# Side-chain replacements in a minibinder against a Bacteroidota protein

The target is a beta-ketoacyl-[acyl-carrier-protein] synthase III C-terminal domain-containing protein from Bacteroidota.

Target sequence: MEGRTVFKHAIRRFSEAIEEACAANSVTPDDIDLLIFHQANLRITERVAGLMNIPMDKTYNSIQRYGNTTAASIPICICEAVQEGKLKRGDLLCLVAFGSGFTWGSVLIRW

Starting minibinder: HIPEQLQKLLDAVESVRQRMLAGERRAVAKVTLPIEPGHKTEFRIVKSSEPDGTPAQPDRLMDTIEDMAVALFFVRVARAEARQ

The two are predicted to dock like this:
């Protein structure tokens, strides 16, 4: 119950964070050009992306790629995305993070 | 100019932090920064709490959100400077 319950809550929380970030910007999840999951494992990333119909090649997971939970991995993710041609001027970038309790947050940037 | 732009971003993050500390379940702040001449970069800071009874807790997520916003700001500035 414990691990599955935490996993299901995390999936819901990340999905809600992305939807709220999109609503606050008058856009839809389909408008997101690059989505970065902070402090989430790959299974969570895959489930959220699937639920929101976001292709996995538009997602990054900071824990999986760099093995840490600090914001320092975010600049590295962005540099790699730019070099790979996945992020360009005018793209909509969304970062989401999961907090203790039932809290979530996001930072959205029009690059 | 960069210190001024960073301060505007931090003010937006702080406004979200203060709304959450005041007990709001959702806060949004928007700031538009002219990091690159002729191009405006928009940041949106969003924080929510689920209504199902999470008690007041230390706002460590706001620290994470601030770090994410600051990291994005400086990467965007570095990219703008490289283009000039």
């Amino acid at each position: 119950m414990e691990g599955r319950t935490v996993f299901k809550h995390a999936i819901r929380r990340f999905s809600e964070a992305i939807e709220e970030a999109c609503a606050a910007n008058s856009v839809t999840p389909d408008d997101i050009d690059l989505l970065i999951f902070h402090q989430a494992n790959l299974r969570i990333t895959e489930r959220v992306a699937g639920l929101m119909n976001i292709p996995m090649d538009k997602t990054y997971n900071s824990i999986q790629r760099y093995g840490n939970t600090t914001a320092a991995s975010i600049p590295i993710c962005i540099c790699e995305a730019v070099q790979e041609g996945k992020l360009k001027r005018g793209d909509l970038l969304c970062l989401v993070a999961f907090g203790s309790g039932f809290t979530w947050g996001s930072v959205l940037i029009r690059w | 100019h960069i210190p001024e732009q960073l301060q505007k971003l931090l003010d937006a993050v702080e406004s979200v932090r203060q709304r959450m500390l005041a007990g709001e379940r959702r806060a949004v702040a928007k700031v538009t920064l002219p990091i690159e001449p002729g191009h405006k970069t928009e940041f949106r800071i969003v924080k929510s709490s689920e209504p199902d009874g999470t008690p007041a807790q230390p706002d460590r997520l706001m620290d994470t959100i601030e770090d994410m916003a600051v990291a994005l700001f400086f990467v965007r500035v570095a990219r703008a400077e490289a283009r000039q």

All structures and outcomes here are computed rather than measured, with each effect judged by comparing predicted complexes.

## Round 1: S48E

S48E is predicted to underperform the starting parent sequence by a wide margin. Ser48, on the binder's second strand, hydrogen-bonds to target Glu20 and pairs backbones with target Trp104. Glutamate probably brings both crowding and repulsion from Glu20, although the variant has no reliable bound model to confirm this.

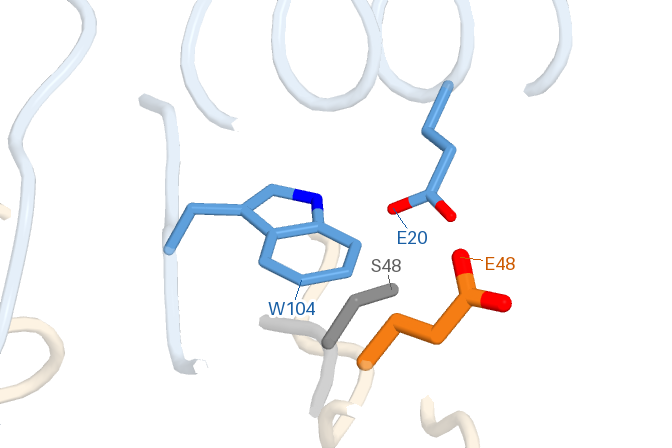
S48E laid onto the parent pose, with the old side chain gray, the new one orange, and target Glu20 and Trp104 blue. In every panel, a dashed line is a polar contact in that particular model; the description keeps to bonds found in a majority of the models.

## Round 2: E36V/R83S

Predicted binding strength for E36V/R83S is lower than for the parent sequence. Binder loop residue Glu36 forms a salt bridge with target Arg89, while Arg83, on the binder's second helix, puts a like charge nearby. Losing the bridge may outweigh any relief from repulsion, but the two effects are not separated.

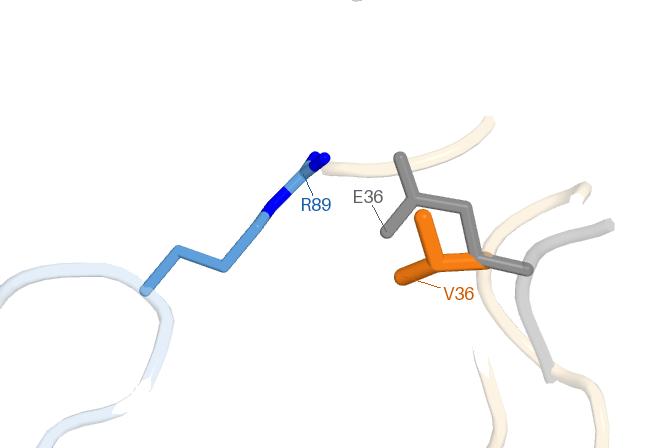
E36V with target Arg89.

## Round 3: L72W

For L72W, the modelled affinity declines sharply. Leu72, on the second helix, nestles against target Ile78, Leu95 and Val107. Tryptophan is also hydrophobic, so its bulk is the likely difficulty.

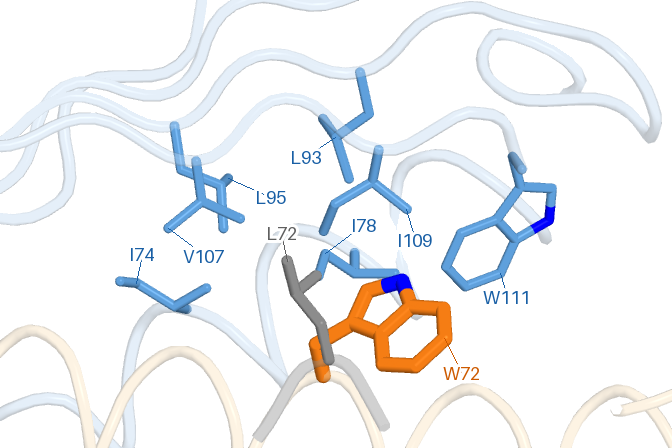
L72W with target Ile78, Leu95 and Val107.

## Round 4: L72M/R76V

The predicted consequence of L72M/R76V for complex formation is a loss. Methionine is longer and more flexible than Leu72 and may fit its hydrophobic patch less well. Replacing helix residue Arg76 removes a like charge near target Arg89, but may sacrifice packing against target Trp111. Either replacement could be responsible.

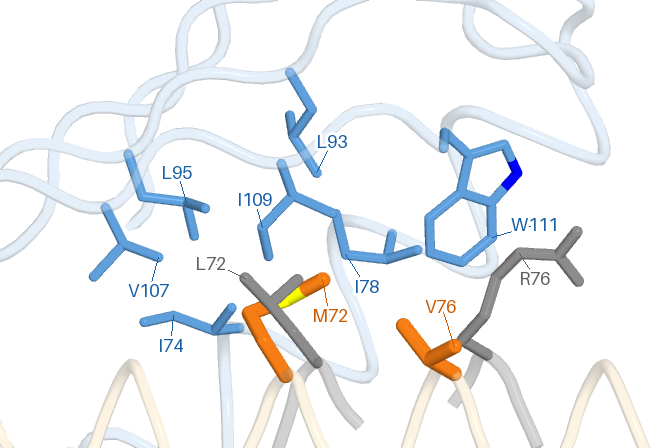
L72M/R76V with target Ile78, Leu95, Val107 and Trp111.

## Round 5: A71L

A71L shows a steep decline from the parent sequence in computed affinity. Binder Ala71 rests against target Pro75. The helix presumably approaches closely enough here to admit a methyl group but not leucine.

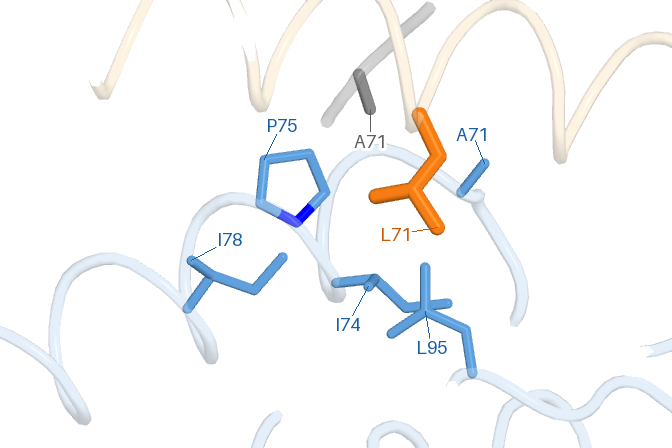
A71L with target Ile74, Pro75 and Ile78.

## Round 6: L61D

L61D is predicted to underperform the parent sequence. Leu61, early in the second helix, covers target Ala97, Gly99, Thr103 and Trp104. Aspartate would probably have to shed water there with no positive partner to compensate.

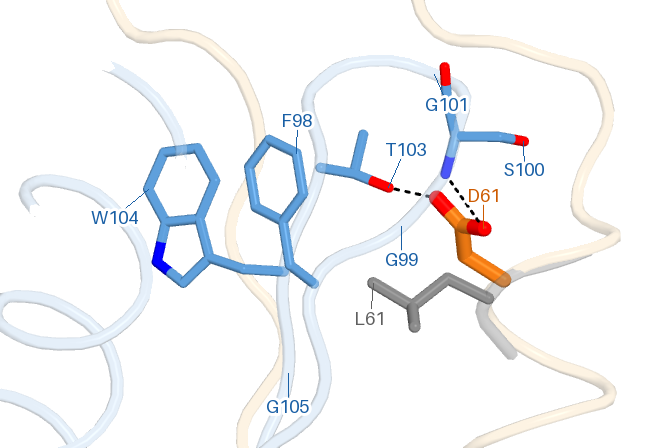
L61D with target Gly99, Thr103 and Trp104.

## Round 7: S48R

Modelled binding for S48R is far weaker than for the parent sequence. Arginine could in principle turn the serine's hydrogen bond to target Glu20 into a salt bridge. Since long side chains of either charge fare badly, space beside target Trp104 seems the stronger constraint.

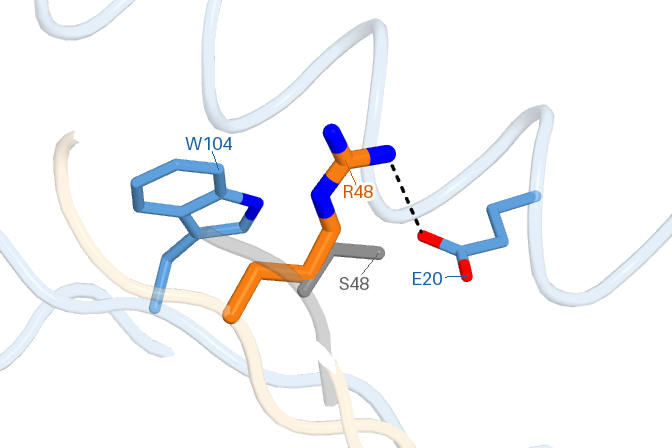
S48R with target Glu20 and Trp104.

## Round 8: D52E/L72R

For D52E/L72R, the predicted affinity falls greatly. Binder loop residue Asp52 only grazes target Phe102, and glutamate preserves its charge. Arginine in place of Leu72 would bring a charge among target Ile78, Leu95 and Val107, making it the likelier, though unproven, cause.

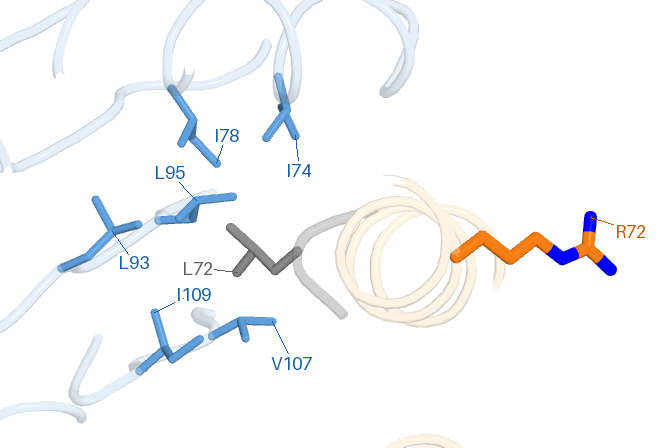
L72R laid onto the parent pose, with target Ile78, Leu95 and Val107.

## Round 9: F43L/L61I

F43L/L61I brings a large predicted loss in complex formation. Binder strand residue Phe43 lies against target Ile109, and leucine offers less surface. Isoleucine at position 61 moves a branch next to the helix backbone, near target Thr103 and Trp104. Both remain hydrophobic, suggesting that shape matters at one or both sites.

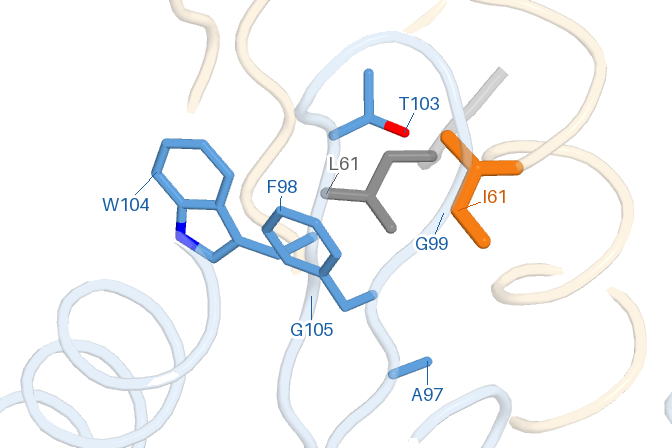
L61I with target Ala97, Thr103 and Trp104.

## Round 10: M68R

With M68R, computed affinity drops far below that of the parent sequence. Met68 reaches from the binder helix to target His38, Ile74, Leu95, Ala97 and Val107. This largely nonpolar pocket probably suits a flexible, neutral chain much better than a charged one.

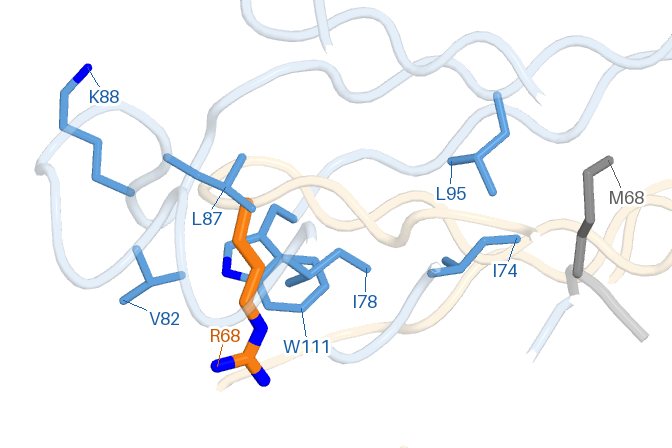
M68R laid onto the parent pose, with target Ile74, Ile78 and Leu95.

## Round 11: E42F/I65T

E42F/I65T is predicted to underperform the parent sequence severely. Binder strand residue Glu42 pairs backbones with target Arg110, and helix residue Ile65 covers target Gly105. Phenylalanine removes a charge complementary to arginine, while threonine is smaller, more polar and less suited to helices than isoleucine. Either change might explain the loss.

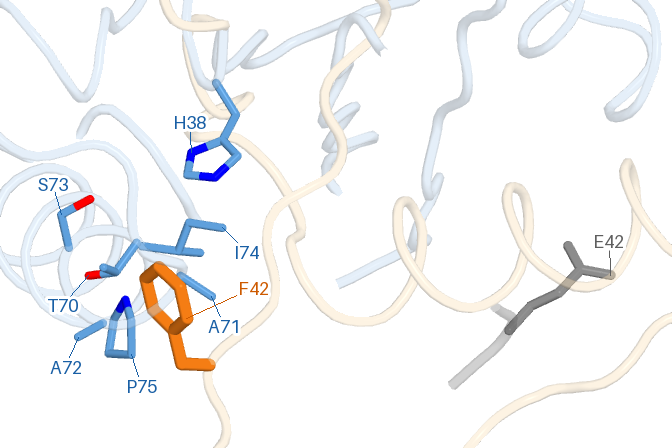
E42F laid onto the parent pose, with target His38, Ile74 and Pro75.

## Round 12: S49V/L61H

Expected binding strength for S49V/L61H is lower than for the parent sequence, which is still the starting design. Binder Ser49, on the strand, and Leu61 both touch target Thr103. Valine removes a hydroxyl and histidine introduces a polar ring, but with no dependable bound model the cause stays uncertain.

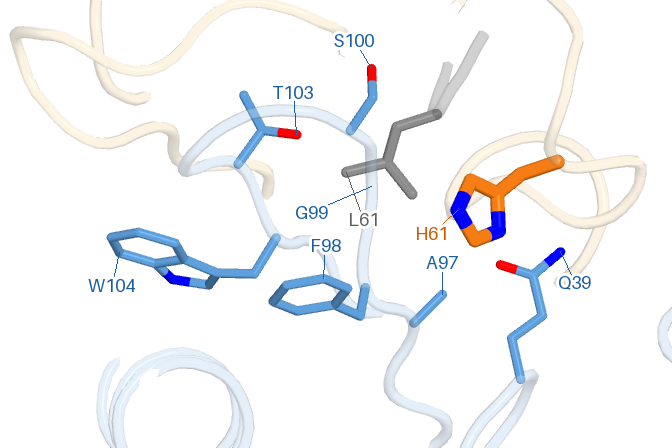
L61H laid onto the parent pose, with target Ala97, Thr103 and Trp104.

## Round 13: R44S

For R44S, the predicted affinity improves greatly. Binder strand residue Arg44 hydrogen-bonds to target Asn25 and the backbone of Ala24, and pairs backbones with Leu108. Serine keeps the bonds to Asn25 and Leu108, while binder Lys30 takes over the bond to Ala24. Binder Arg79 also gains contact with target Val82.

The shorter side chain may let the strand settle with less crowding. This variant becomes the parent sequence.

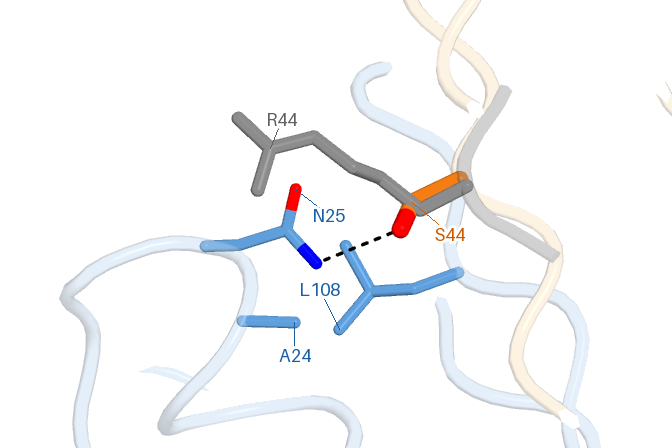
R44S with target Ala24, Asn25 and Leu108.

## Round 14: G53A/R79D

The computed consequence of G53A/R79D for complex formation is a gain. On the binder helix, Asp79 retains arginine's contact with target Val82 and adds a hydrogen bond to target Trp111. In the loop, Ala53 brushes target Phe102, whereas glycine has no lasting contact. The new bond and a stiffer loop could each contribute, and both replacements are carried forward.

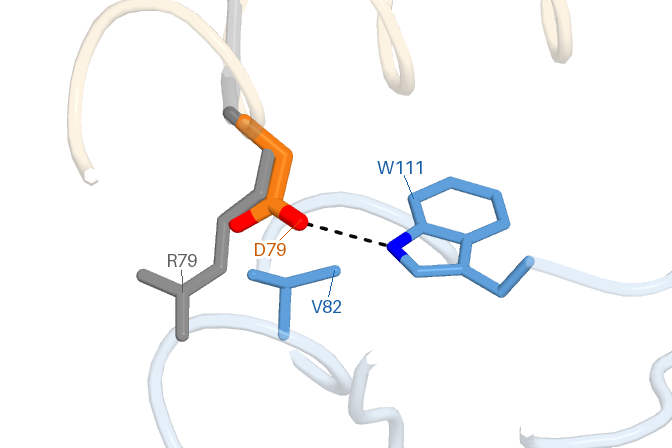
R79D with target Val82 and Trp111.

## Round 15: L61F/L72A

L61F/L72A shows no clear departure from the parent sequence in predicted affinity. Phe61 keeps leucine's contacts and adds target Phe98 and Gly99, whereas Ala72 only skims the patch that Leu72 fills. Binder Val46 gains contact with target Ala21, but binder Ile45 and Glu50 lose their packing against target Val107 and Arg13, respectively. Gains and losses may cancel, and the parent sequence stays.

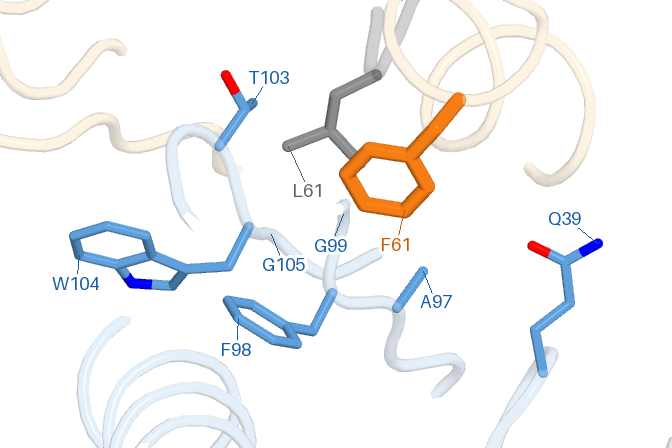
L61F with target Phe98, Gly99 and Trp104.

## Round 16: P58I/L72A

P58I/L72A is predicted to outperform the parent sequence. Neither proline nor isoleucine at helix position 58 touches the target steadily, and Ala72 trades close packing for glancing contact with target Ile78, Leu95, Ile109 and Trp111. Among other shifts, binder Thr41 moves from target Ile109 to Trp111, and binder Val46 gains target Glu20 and Ala21.

These contacts do not clearly explain the gain; the helix may simply sit more comfortably. Both replacements enter the parent sequence.

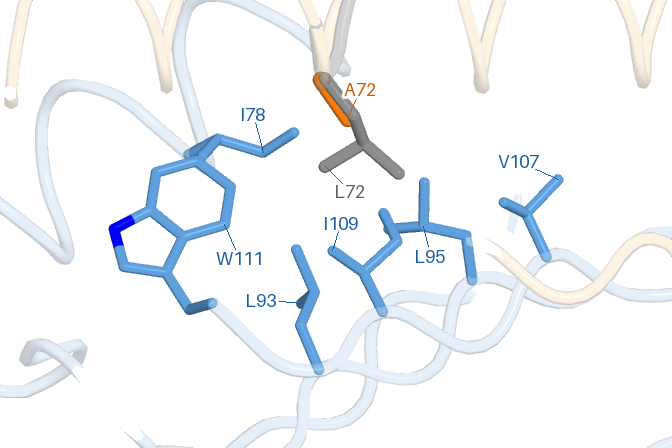
L72A with target Ile78, Leu95, Ile109 and Trp111.

## Round 17: L61T

Predicted binding strength for L61T is about level with the parent sequence. Threonine loses leucine's contacts with target Ala97 and Phe98, but still touches Thr103 and Trp104 and hydrogen-bonds to Thr103. Binder Lys47, Ser48 and Ser49 lose their own bonds to Thr103, while binder Asp52 and Gln57 gain packing against target Phe102. The exchange appears even, and the replacement is not kept.

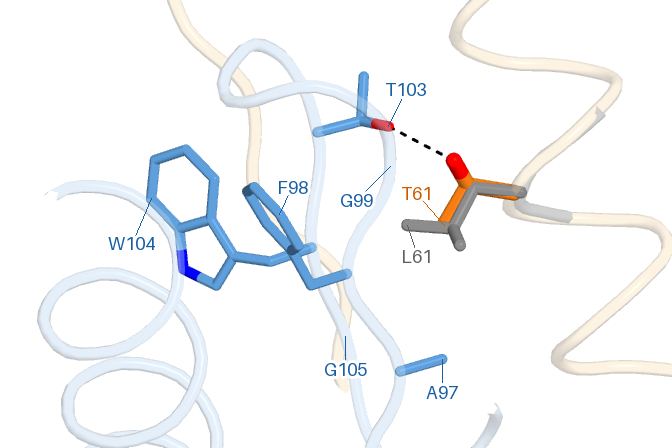
L61T with target Ala97, Phe98, Thr103 and Trp104.

## R44S/G53A/P58I/L72A/R79D

The best design overall carries these five replacements. It ranks far above the start in predicted binding, and its interface is modelled with confidence.

Final sequence: HIPEQLQKLLDAVESVRQRMLAGERRAVAKVTLPIEPGHKTEFSIVKSSEPDATPAQIDRLMDTIEDMAVAAFFVRVADAEARQ

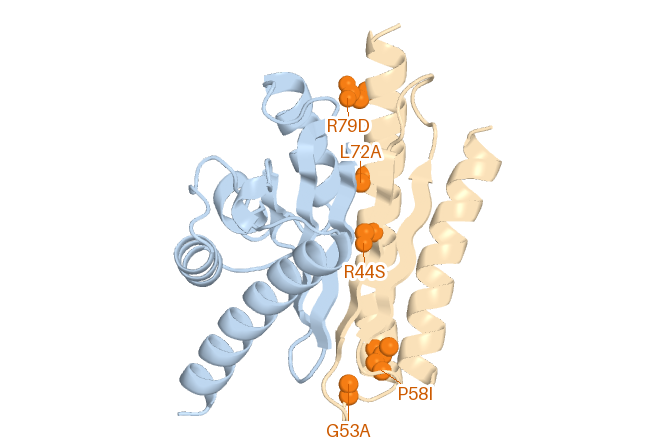
The final complex, with the target pale blue, the binder pale orange, and side chains that differ from the start as orange spheres.

## What this target wants from a binder

The predictions favor a strand and adjoining loop whose positions 42, 44, 46, 48 and 50 pair backbones with target Arg110, Leu108, Ser106, Trp104 and Phe102. Small hydrogen-bonding side chains suit binder positions 44 and 48, facing target Asn25 and Glu20.

Alongside, they favor a helix with a nonpolar face: methionine at 68, alanine at 71, and hydrophobic Ile65 and Val75. Position 72 accepts leucine or, in the combinations tried, alanine. Position 61 accepts leucine, threonine or, together with Ala72, phenylalanine. At the edges, the best model places binder Glu36 and Glu50 against target Arg89 and Arg13, and binder Asp79 against target Trp111.

The predictions argue against long charged side chains at 44 and 48, added bulk at 71 and 72, and charge at 61, 68 and probably 72.